# Nanobody mutants against phosphoribosylglycinamide formyltransferase

The target was phosphoribosylglycinamide formyltransferase from Actinomycetes.

Target sequence: MTGTPPRDRVVKIVGDLPEATASGDQHLTLAVRKKTFGYFLDDHHGDGIVGVALKAAAGEQDALVRSDPSRYYVPSYLGSKGWVGVRLDVDGVDWGEVRELITEAYRLQAPRTLLRQLSEHS

Starting nanobody, numbered sequentially along the chain: QVQLVETGGGLVQPGGSLKLSCAASGSTFGIFRMGWYRQAPGKQRELVATMRRSRPLFSEDSVKGRFTISRDNAKNTVYLQMNSLKPEDTAVYYCNAASVDGEYFEYWGQGTQVTVSS

Predicted complex (target, then binder):
């Protein structure tokens, strides 16, 4: 018996963010008020990777990938925008860190009124 | 909107140890990364170590194994434990915090002097 699927864990994390949605089936678009801040991707374009591609602050893609290229990667197309890929298909996924990264991506996209709600409830 | 205050600097002999602290105050909820930079006289400021809320992210090669970065997230405080200090570690050490609140911000402390001298 495996643990909770990565997809379900991502949905739960997104569900804790004000007005954030995770929509789709095999792949999920992570959005707030119709603005995308991430994707859950399961073997997207046959790459064999289960992960999330996330909006990231300037310089964070390079810092994360350099810190551990076995966990972090430069996603196709989104990589040129500074987005970072996080593998969820490796041993020892740190789901606390994944939550931090998803929340950070959300904070880069969400309007200020929602950010105030998040800071008041965290 | 974030204020950073460094403490823990001083004069120490080669081989000695110091622990730097940096406390953040103000609108700290969005801080996702804290770290330490240093600047020696006549040199550019250089990154020493950073960490995200849950784990260390980077340490400069010359300090690996000697310096350990850590955080107390409840106190919004980052630490730098500096062991086996060498004269070339002499610098002003600056705390840095990166924050996201709709957009990216960086904040800097005033710095604390570390002097390693016999």
């Amino acid at each position: 018996m495996t643990g909770t699927p990565p997809r379900d864990r991502v949905v739960k994390i997104v569900g804790d963010l004000p007005e954030a949605t995770a929509s789709g089936d095999q792949h999920l678009t992570l959005a707030v008020r119709k603005k995308t801040f991430g994707y859950f991707l399961d073997d997207h374009h046959g790459d064999g990777i289960v992960g999330v591609a996330l909006k990231a602050a300037a310089g964070e893609q390079d810092a994360l990938v350099r810190s551990d290229p076995s966990r972090y990667y430069v996603p196709s197309y989104l990589g040129s925008k500074g987005w970072v890929g996080v593998r969820l298909d490796v041993d020892g996924v740190d789901w606390g860190e994944v939550r931090e990264l998803i929340t950070e991506a959300y904070r880069l996209q969400a309007p200020r009124t929602l950010l105030r709600q998040l800071s008041e409830h965290s | 909107q974030v204020q950073l205050v460094e403490t823990g600097g001083g004069l120490v002999q080669p081989g000695g140890s110091l622990k730097l602290s940096c406390a953040a105050s103000g609108s700290t909820f969005g801080i996702f990364r804290m770290g330490w930079y240093r600047q020696a006289p006549g040199k550019q400021r250089e990154l020493v170590a950073t960490m995200r809320r849950s784990r260390p992210l980077f340490s400069e090669d010359s300090v690996k194994g000697r310096f350990t970065i850590s955080r107390d997230n409840a106190k919004n405080t980052v630490y730098l434990q500096m062991n086996s200090l060498k004269p070339e570690d002499t610098a002003v050490y600056y705390c840095n915090a990166a924050s996201v609140d709709g957009e990216y911000f960086e904040y800097w402390g005033q710095g604390t002097q570390v002097t390693v001298s016999s």

All structures and outcomes here were computed predictions, not laboratory measurements.

## Mutant 1

The binder took F to L at positions 29 and 32, and V to P at position 100. F29 had rested against target R107, L118, S119 and S122, F32 against target E60 and E104, and V100 against target R107 and L108. With these mutations, predicted affinity fell sharply. No reliable pose emerged, and no single mutation could be blamed.

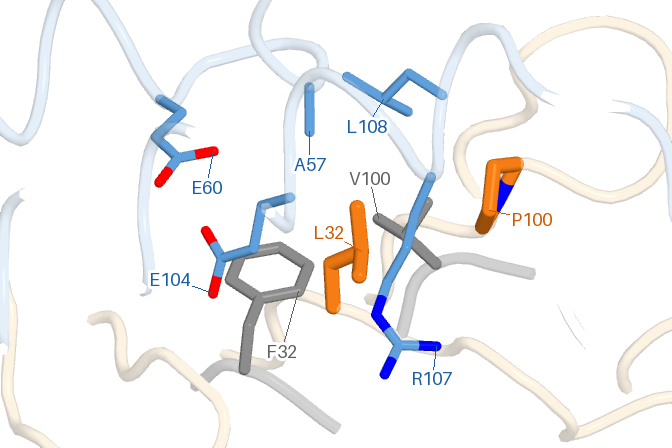
F to L at position 32 and V to P at position 100 near target E60, E104, R107 and L108, with old side chains gray, new ones orange and target residues blue. These views use one predicted model apiece and draw its polar contacts as dashes; some don't hold up in repeat predictions, and the text doesn't count them.

## Mutant 2

The mutations were F to Y at position 58, which had no lasting target contact, and V to I at position 100, beside target R107 and L108. The pair was a predicted gain for binding and became the incumbent. I100 also reached target E104, Y58 stayed unengaged, and binder F29 kept only target S119. Isoleucine's extra carbon may have helped, but it was not tested alone.

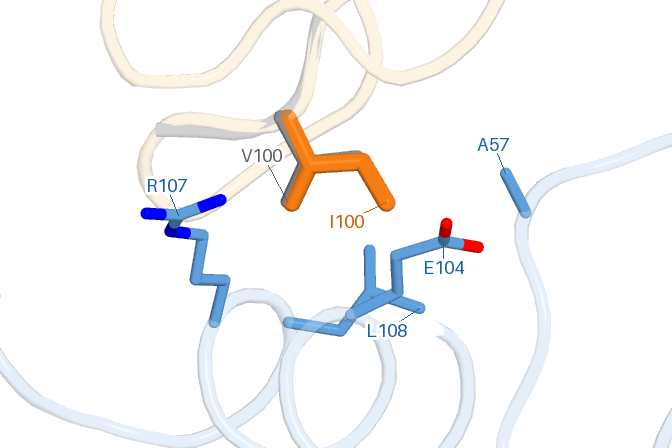
V to I at position 100, with target E104, R107 and L108.

## Mutant 3

F to L at position 32 removed a CDR1 ring lying against target E60 and E104. Against the target, this made for a worse predicted binder. Leucine touched both glutamates and binder R52 gained a salt bridge to target E100, but binder D101 lost its bridge to target R112. The broad ring probably seated the binder better.

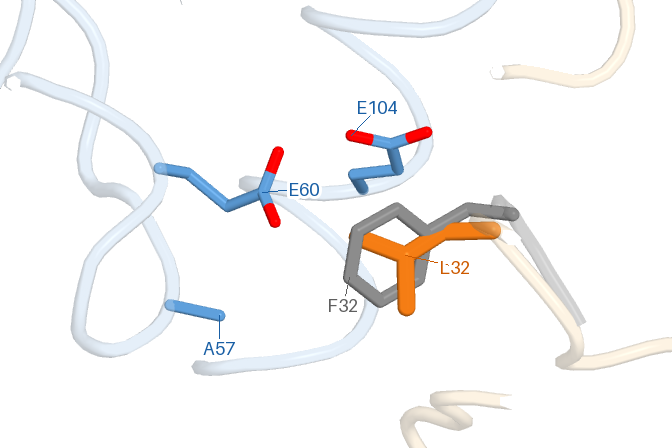
F to L at position 32, with target A57, E60 and E104.

## Mutant 4

F to V at position 29 shrank a side chain that by then touched only target S119. With valine, predicted affinity rose, and the mutant became the incumbent. The S119 contact persisted, so contacts did not explain the gain, though the ring was evidently dispensable.

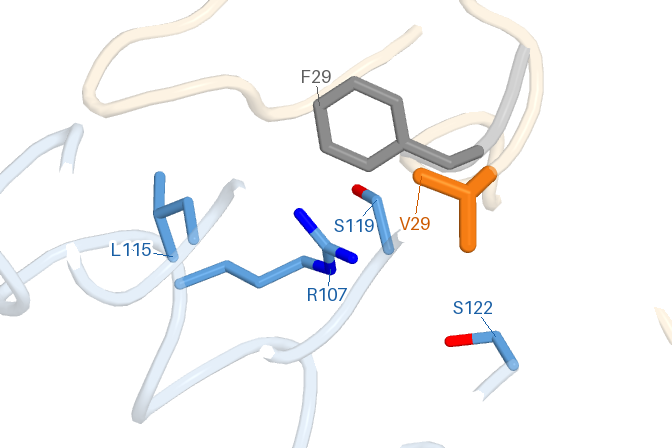
F to V at position 29, with target R107, L115, S119 and S122.

## Mutant 5

R to K at position 55 replaced a CDR2 arginine that hydrogen-bonded to target S67 and lay against target E97 in a salt bridge. This was a large predicted loss for binding. The model found no convincing pose. Lysine kept the charge, so arginine's reach and multiple hydrogen-bond donors probably mattered.

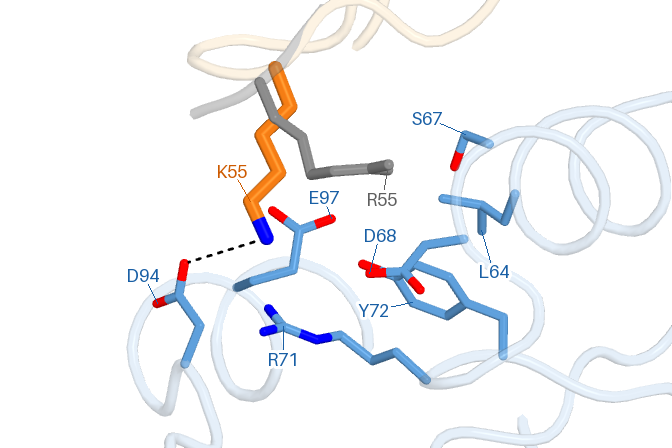
R to K at position 55, with target S67, Y72 and E97.

## Mutant 6

R to K at position 55 recurred, joined by D to P at position 101. R55 had held target S67 and E97, while D101 held target R112 through a salt bridge and a backbone hydrogen bond. The pair made for a far worse predicted binder. The pose was uncertain, as with lysine alone, so proline's effect remained unknown.

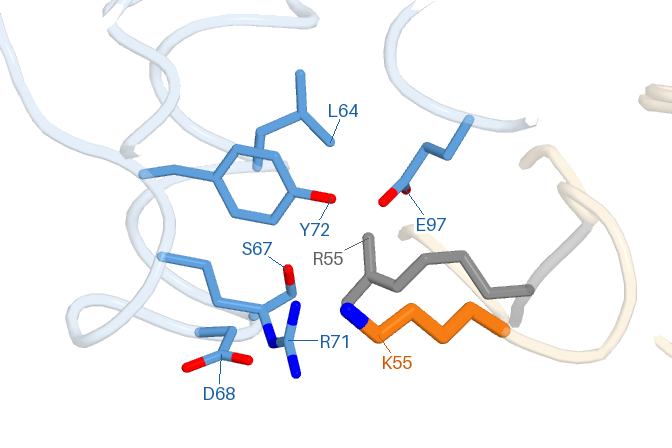
R to K at position 55, with target L64, S67 and E97.

## Mutant 7

The mutations were G to A at position 30, D to S at position 101 and G to H at position 102. G30 had grazed target R107, D101 had paired with target R112, and G102 had made a backbone-to-backbone hydrogen bond with R107. With all three, predicted affinity dropped steeply. No dependable pose remained. Histidine may have disturbed the close backbone approach, but its effect was not isolated.

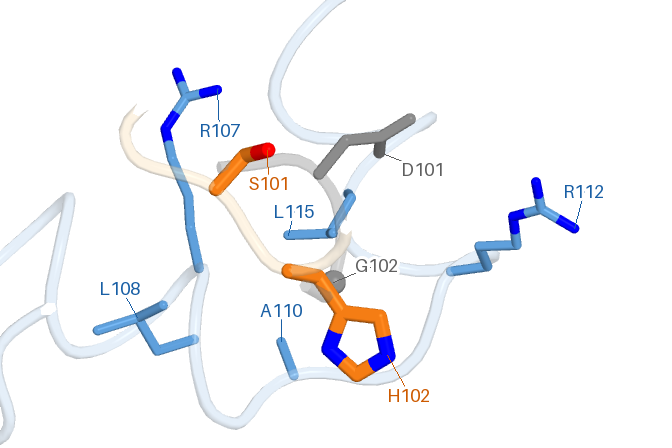
D to S at position 101 and G to H at position 102, with target R107, L108 and R112.

## Mutant 8

This mutant combined V to D at position 29, I to V at position 100 and F to L at position 105. V29 had touched target S119, I100 had touched target E104, R107 and L108, and F105 had no steady partner. The set was a predicted gain for binding and became the incumbent.

D29 hydrogen-bonded to target S119, V100 kept target R107 and L108, and L105 stayed unengaged. Binder F32 and R52 picked up target A57 and L101, respectively. Aspartate plausibly suited the serine hydroxyl, although the credit could not be divided.

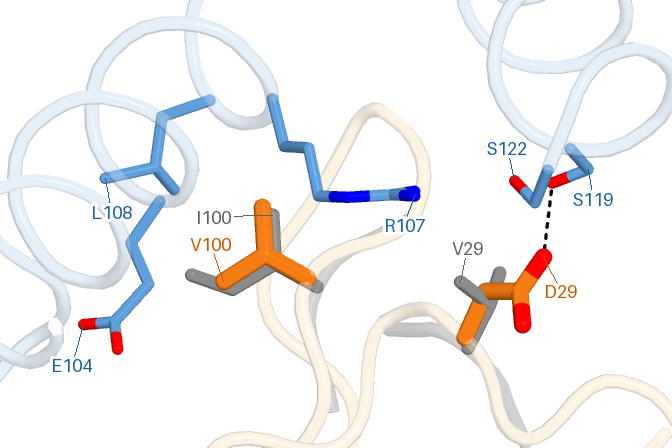
V to D at position 29 and I to V at position 100, with target R107, L108 and S119.

## Mutant 9

The binder took R to W at position 33, S to K at position 54 and R to V at position 55. R33 had formed a salt bridge with target E60, and S54 had brushed target D94, E97 and E100. R55 had bonded to target S67, Y72 and E97. These mutations made for a much worse predicted binder. No credible pose appeared, probably reflecting the removal of two arginines from an acidic surface.

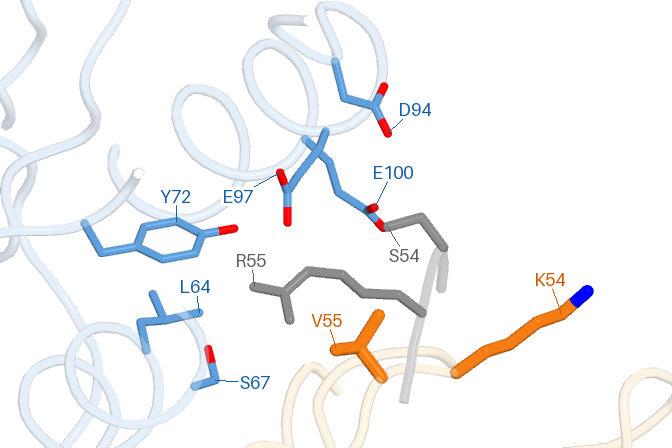
S to K at position 54 and R to V at position 55, with target S67, Y72, E97 and E100.

## Mutant 10

CDR2 received R to Y at position 52, R to G at position 55 and L to E at position 57. R52 had paired with target E60, E97 and E104 and touched target L101. R55 had held target S67, Y72 and E97, and L57 had leaned on target L64. With this combination, predicted affinity plunged. The binder could not be placed reliably, perhaps because losing two positive charges and adding a negative one clashed with the target's glutamates.

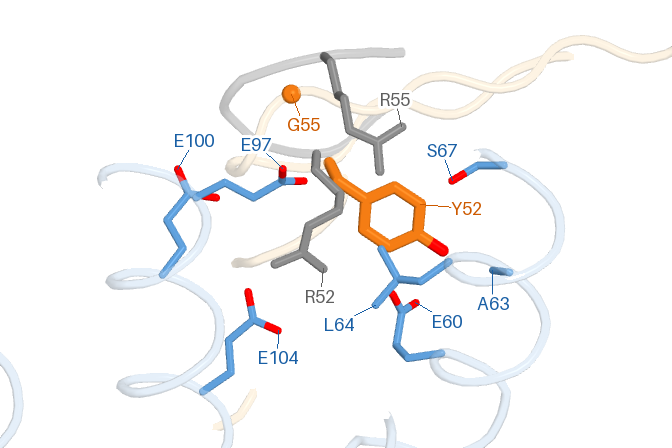
R to Y at position 52 and R to G at position 55, overlaid on the incumbent's pose, with target E60, S67, E97 and E104.

## Mutant 11

S to G at position 54 came with E to D at position 103. S54 had only skimmed target D94, E97 and E100, as had E103 with target R107 and R112. The pair was a large predicted loss for binding. Neither new residue held a contact, binder F32 left target A57, and binder R52 gained target L64. These small changes hardly explained the drop, and altered loop shape was only a possibility.

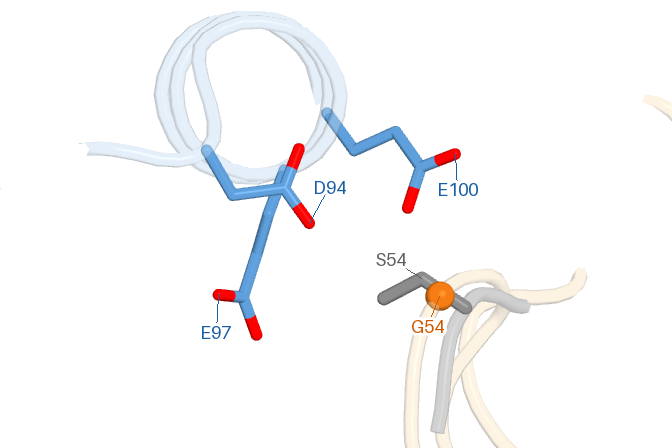
S to G at position 54, with target D94, E97 and E100.

## Mutant 12

The mutations were G to K at position 30, at the edge of target R107, and Y to D at position 104, which had rested on target A57. Together they made for a worse predicted binder.

The pose shifted. K30 had no steady partner, and D104 formed a backbone hydrogen bond with target R107. Binder F32 traded target A57 and E60 for E100, and binder D29 lost target S119. New bonds from binder R33 to target E104 and binder Y37 to the target A58 backbone apparently did not compensate.

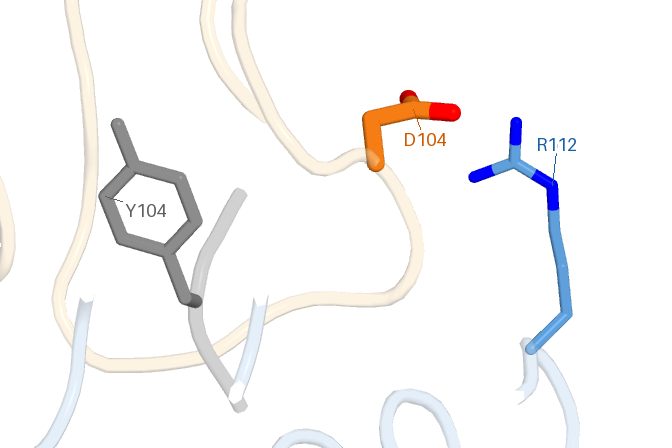
Y to D at position 104, with the old binder overlaid on the new pose and target R112 drawn.

## Mutant 13

R to K at position 52 replaced the arginine that bridged target E60, E97 and E104 and touched target L101. With lysine, predicted affinity fell sharply. K52 kept E60 and E104 but lost E97 and L101, while binder S54 gained a hydrogen bond to target E100. A single amine probably could not span the acidic cluster as arginine's wide guanidinium group had.

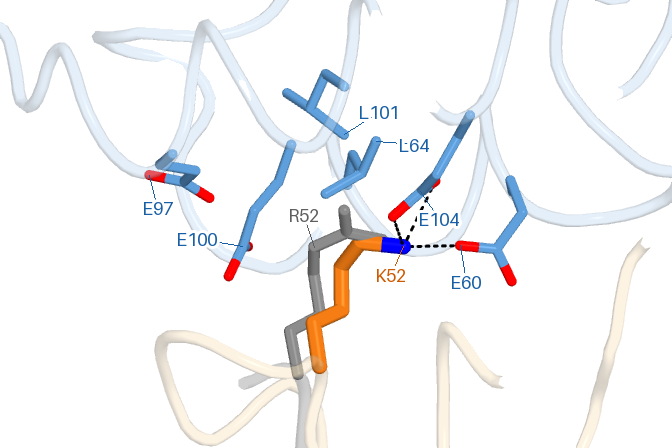
R to K at position 52, with target E60, E97, L101 and E104.

## Mutant 14

L to Y at position 57 enlarged the side chain resting on target L64. It was a large predicted loss for binding. Y57 hydrogen-bonded to target R66 instead. Binder R55 lost target S67 and gained a salt bridge to D68, binder R52 moved from target L101 to L64, and binder F32 lost target A57. The ring seemed to give up a good hydrophobic fit and unsettle its neighbors.

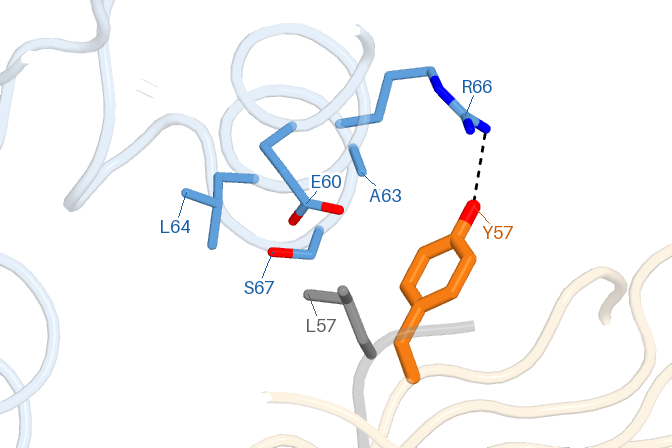
L to Y at position 57, with target L64, R66 and S67.

## Mutant 15

D to G at position 101 removed the CDR3 aspartate that held target R112 by a salt bridge and a backbone hydrogen bond. This made for an essentially unchanged predicted binder, and the incumbent stayed. Glycine only brushed target R107 and L115. The bridge apparently contributed little, as is common when water competes for charged groups.

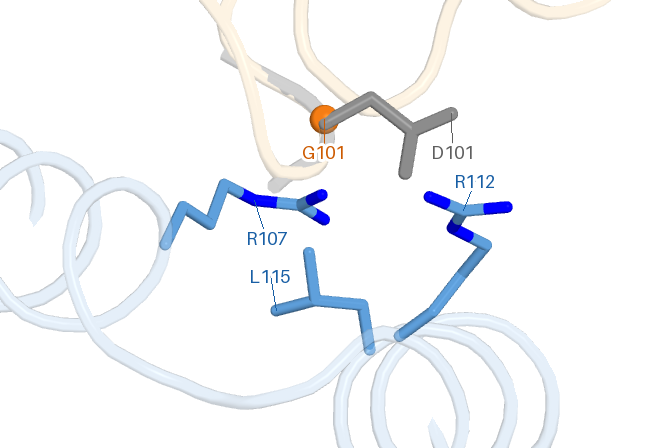
D to G at position 101, with target R107, R112 and L115.

## Mutant 16

The binder took G to Y at position 30, F to I at position 32 and R to E at position 53. G30 had grazed target R107, F32 had covered target A57, E60 and E104, and R53 had lain against target E100. With these mutations, predicted affinity dropped steeply. No trustworthy pose emerged. Losing the F32 ring and placing an acid near target E100 were both plausible causes.

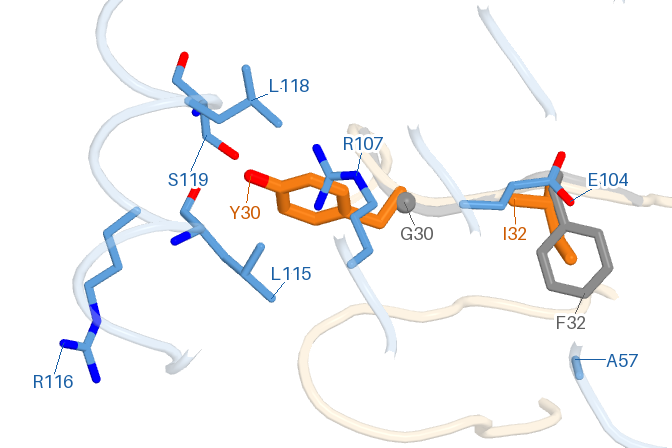
G to Y at position 30 and F to I at position 32, overlaid on the incumbent's pose, with target A57, E104 and R107.

## Mutant 17

G to I at position 30 added a branched side chain where glycine had lightly touched target R107. This was a predicted gain for binding, and the mutant became the incumbent. I30 still made only slight contact, but binder D29 and D101 both gained salt bridges to R107, and binder V100 reached target E104. Isoleucine may have acted indirectly by restraining CDR1.

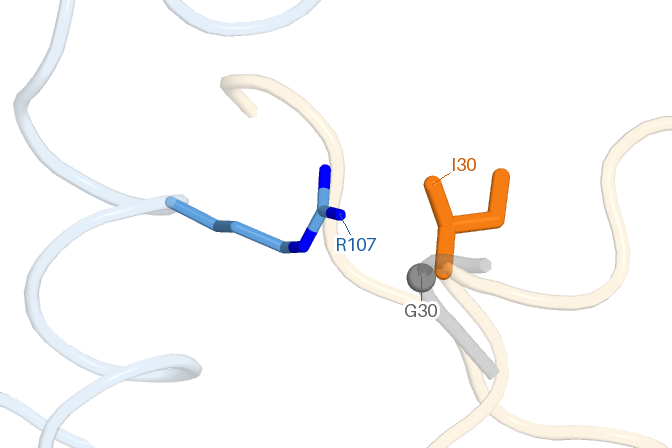
G to I at position 30, with target R107.

## What the predictions favored

Mutant 17 was the best overall, with a confidently modelled interface and far better predicted binding than the start. It carried D29, I30, Y58 and L105, with position 100 back at valine.

Final sequence: QVQLVETGGGLVQPGGSLKLSCAASGSTDIIFRMGWYRQAPGKQRELVATMRRSRPLYSEDSVKGRFTISRDNAKNTVYLQMNSLKPEDTAVYYCNAASVDGEYLEYWGQGTQVTVSS

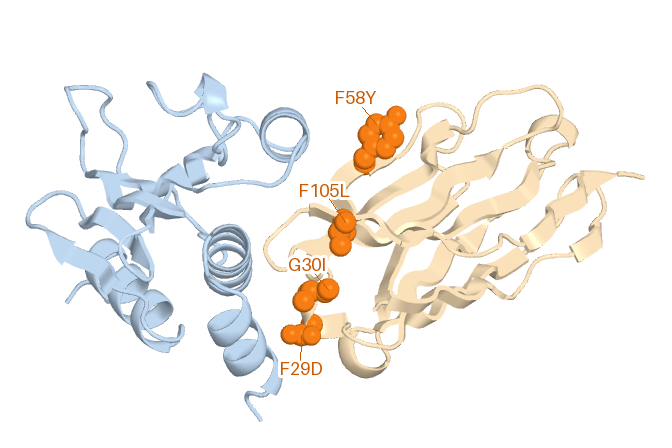
The final complex, with the target pale blue, the binder pale orange and side chains that differ from the start as orange spheres.

The predictions favored arginines facing the target's acidic surface. Binder R52 ended up bridging target E60, E100 and E104, and binder R55 held target S67, Y72 and E97. Lysine could replace neither. Binder R33 at target E60 and binder R53 at target E100 completed the group, though neither was tested alone.

Among the binder's nonpolar residues, phenylalanine was preferred to leucine at position 32, and leucine to tyrosine at position 57. Valine or isoleucine at position 100 fitted against target R107 and L108, and binder Y104 rested on target A57.

Around target R107, the best design used binder D29, supported by I30, and the backbone of binder G102. The binder's D101 side chain appeared optional when tested, and positions 58 and 105 made no steady contact. The predictions argued against replacing binder R52 or R55, shrinking F32, enlarging L57 to tyrosine, or assuming that lightly engaged binder residues such as S54 and E103 were free to change together.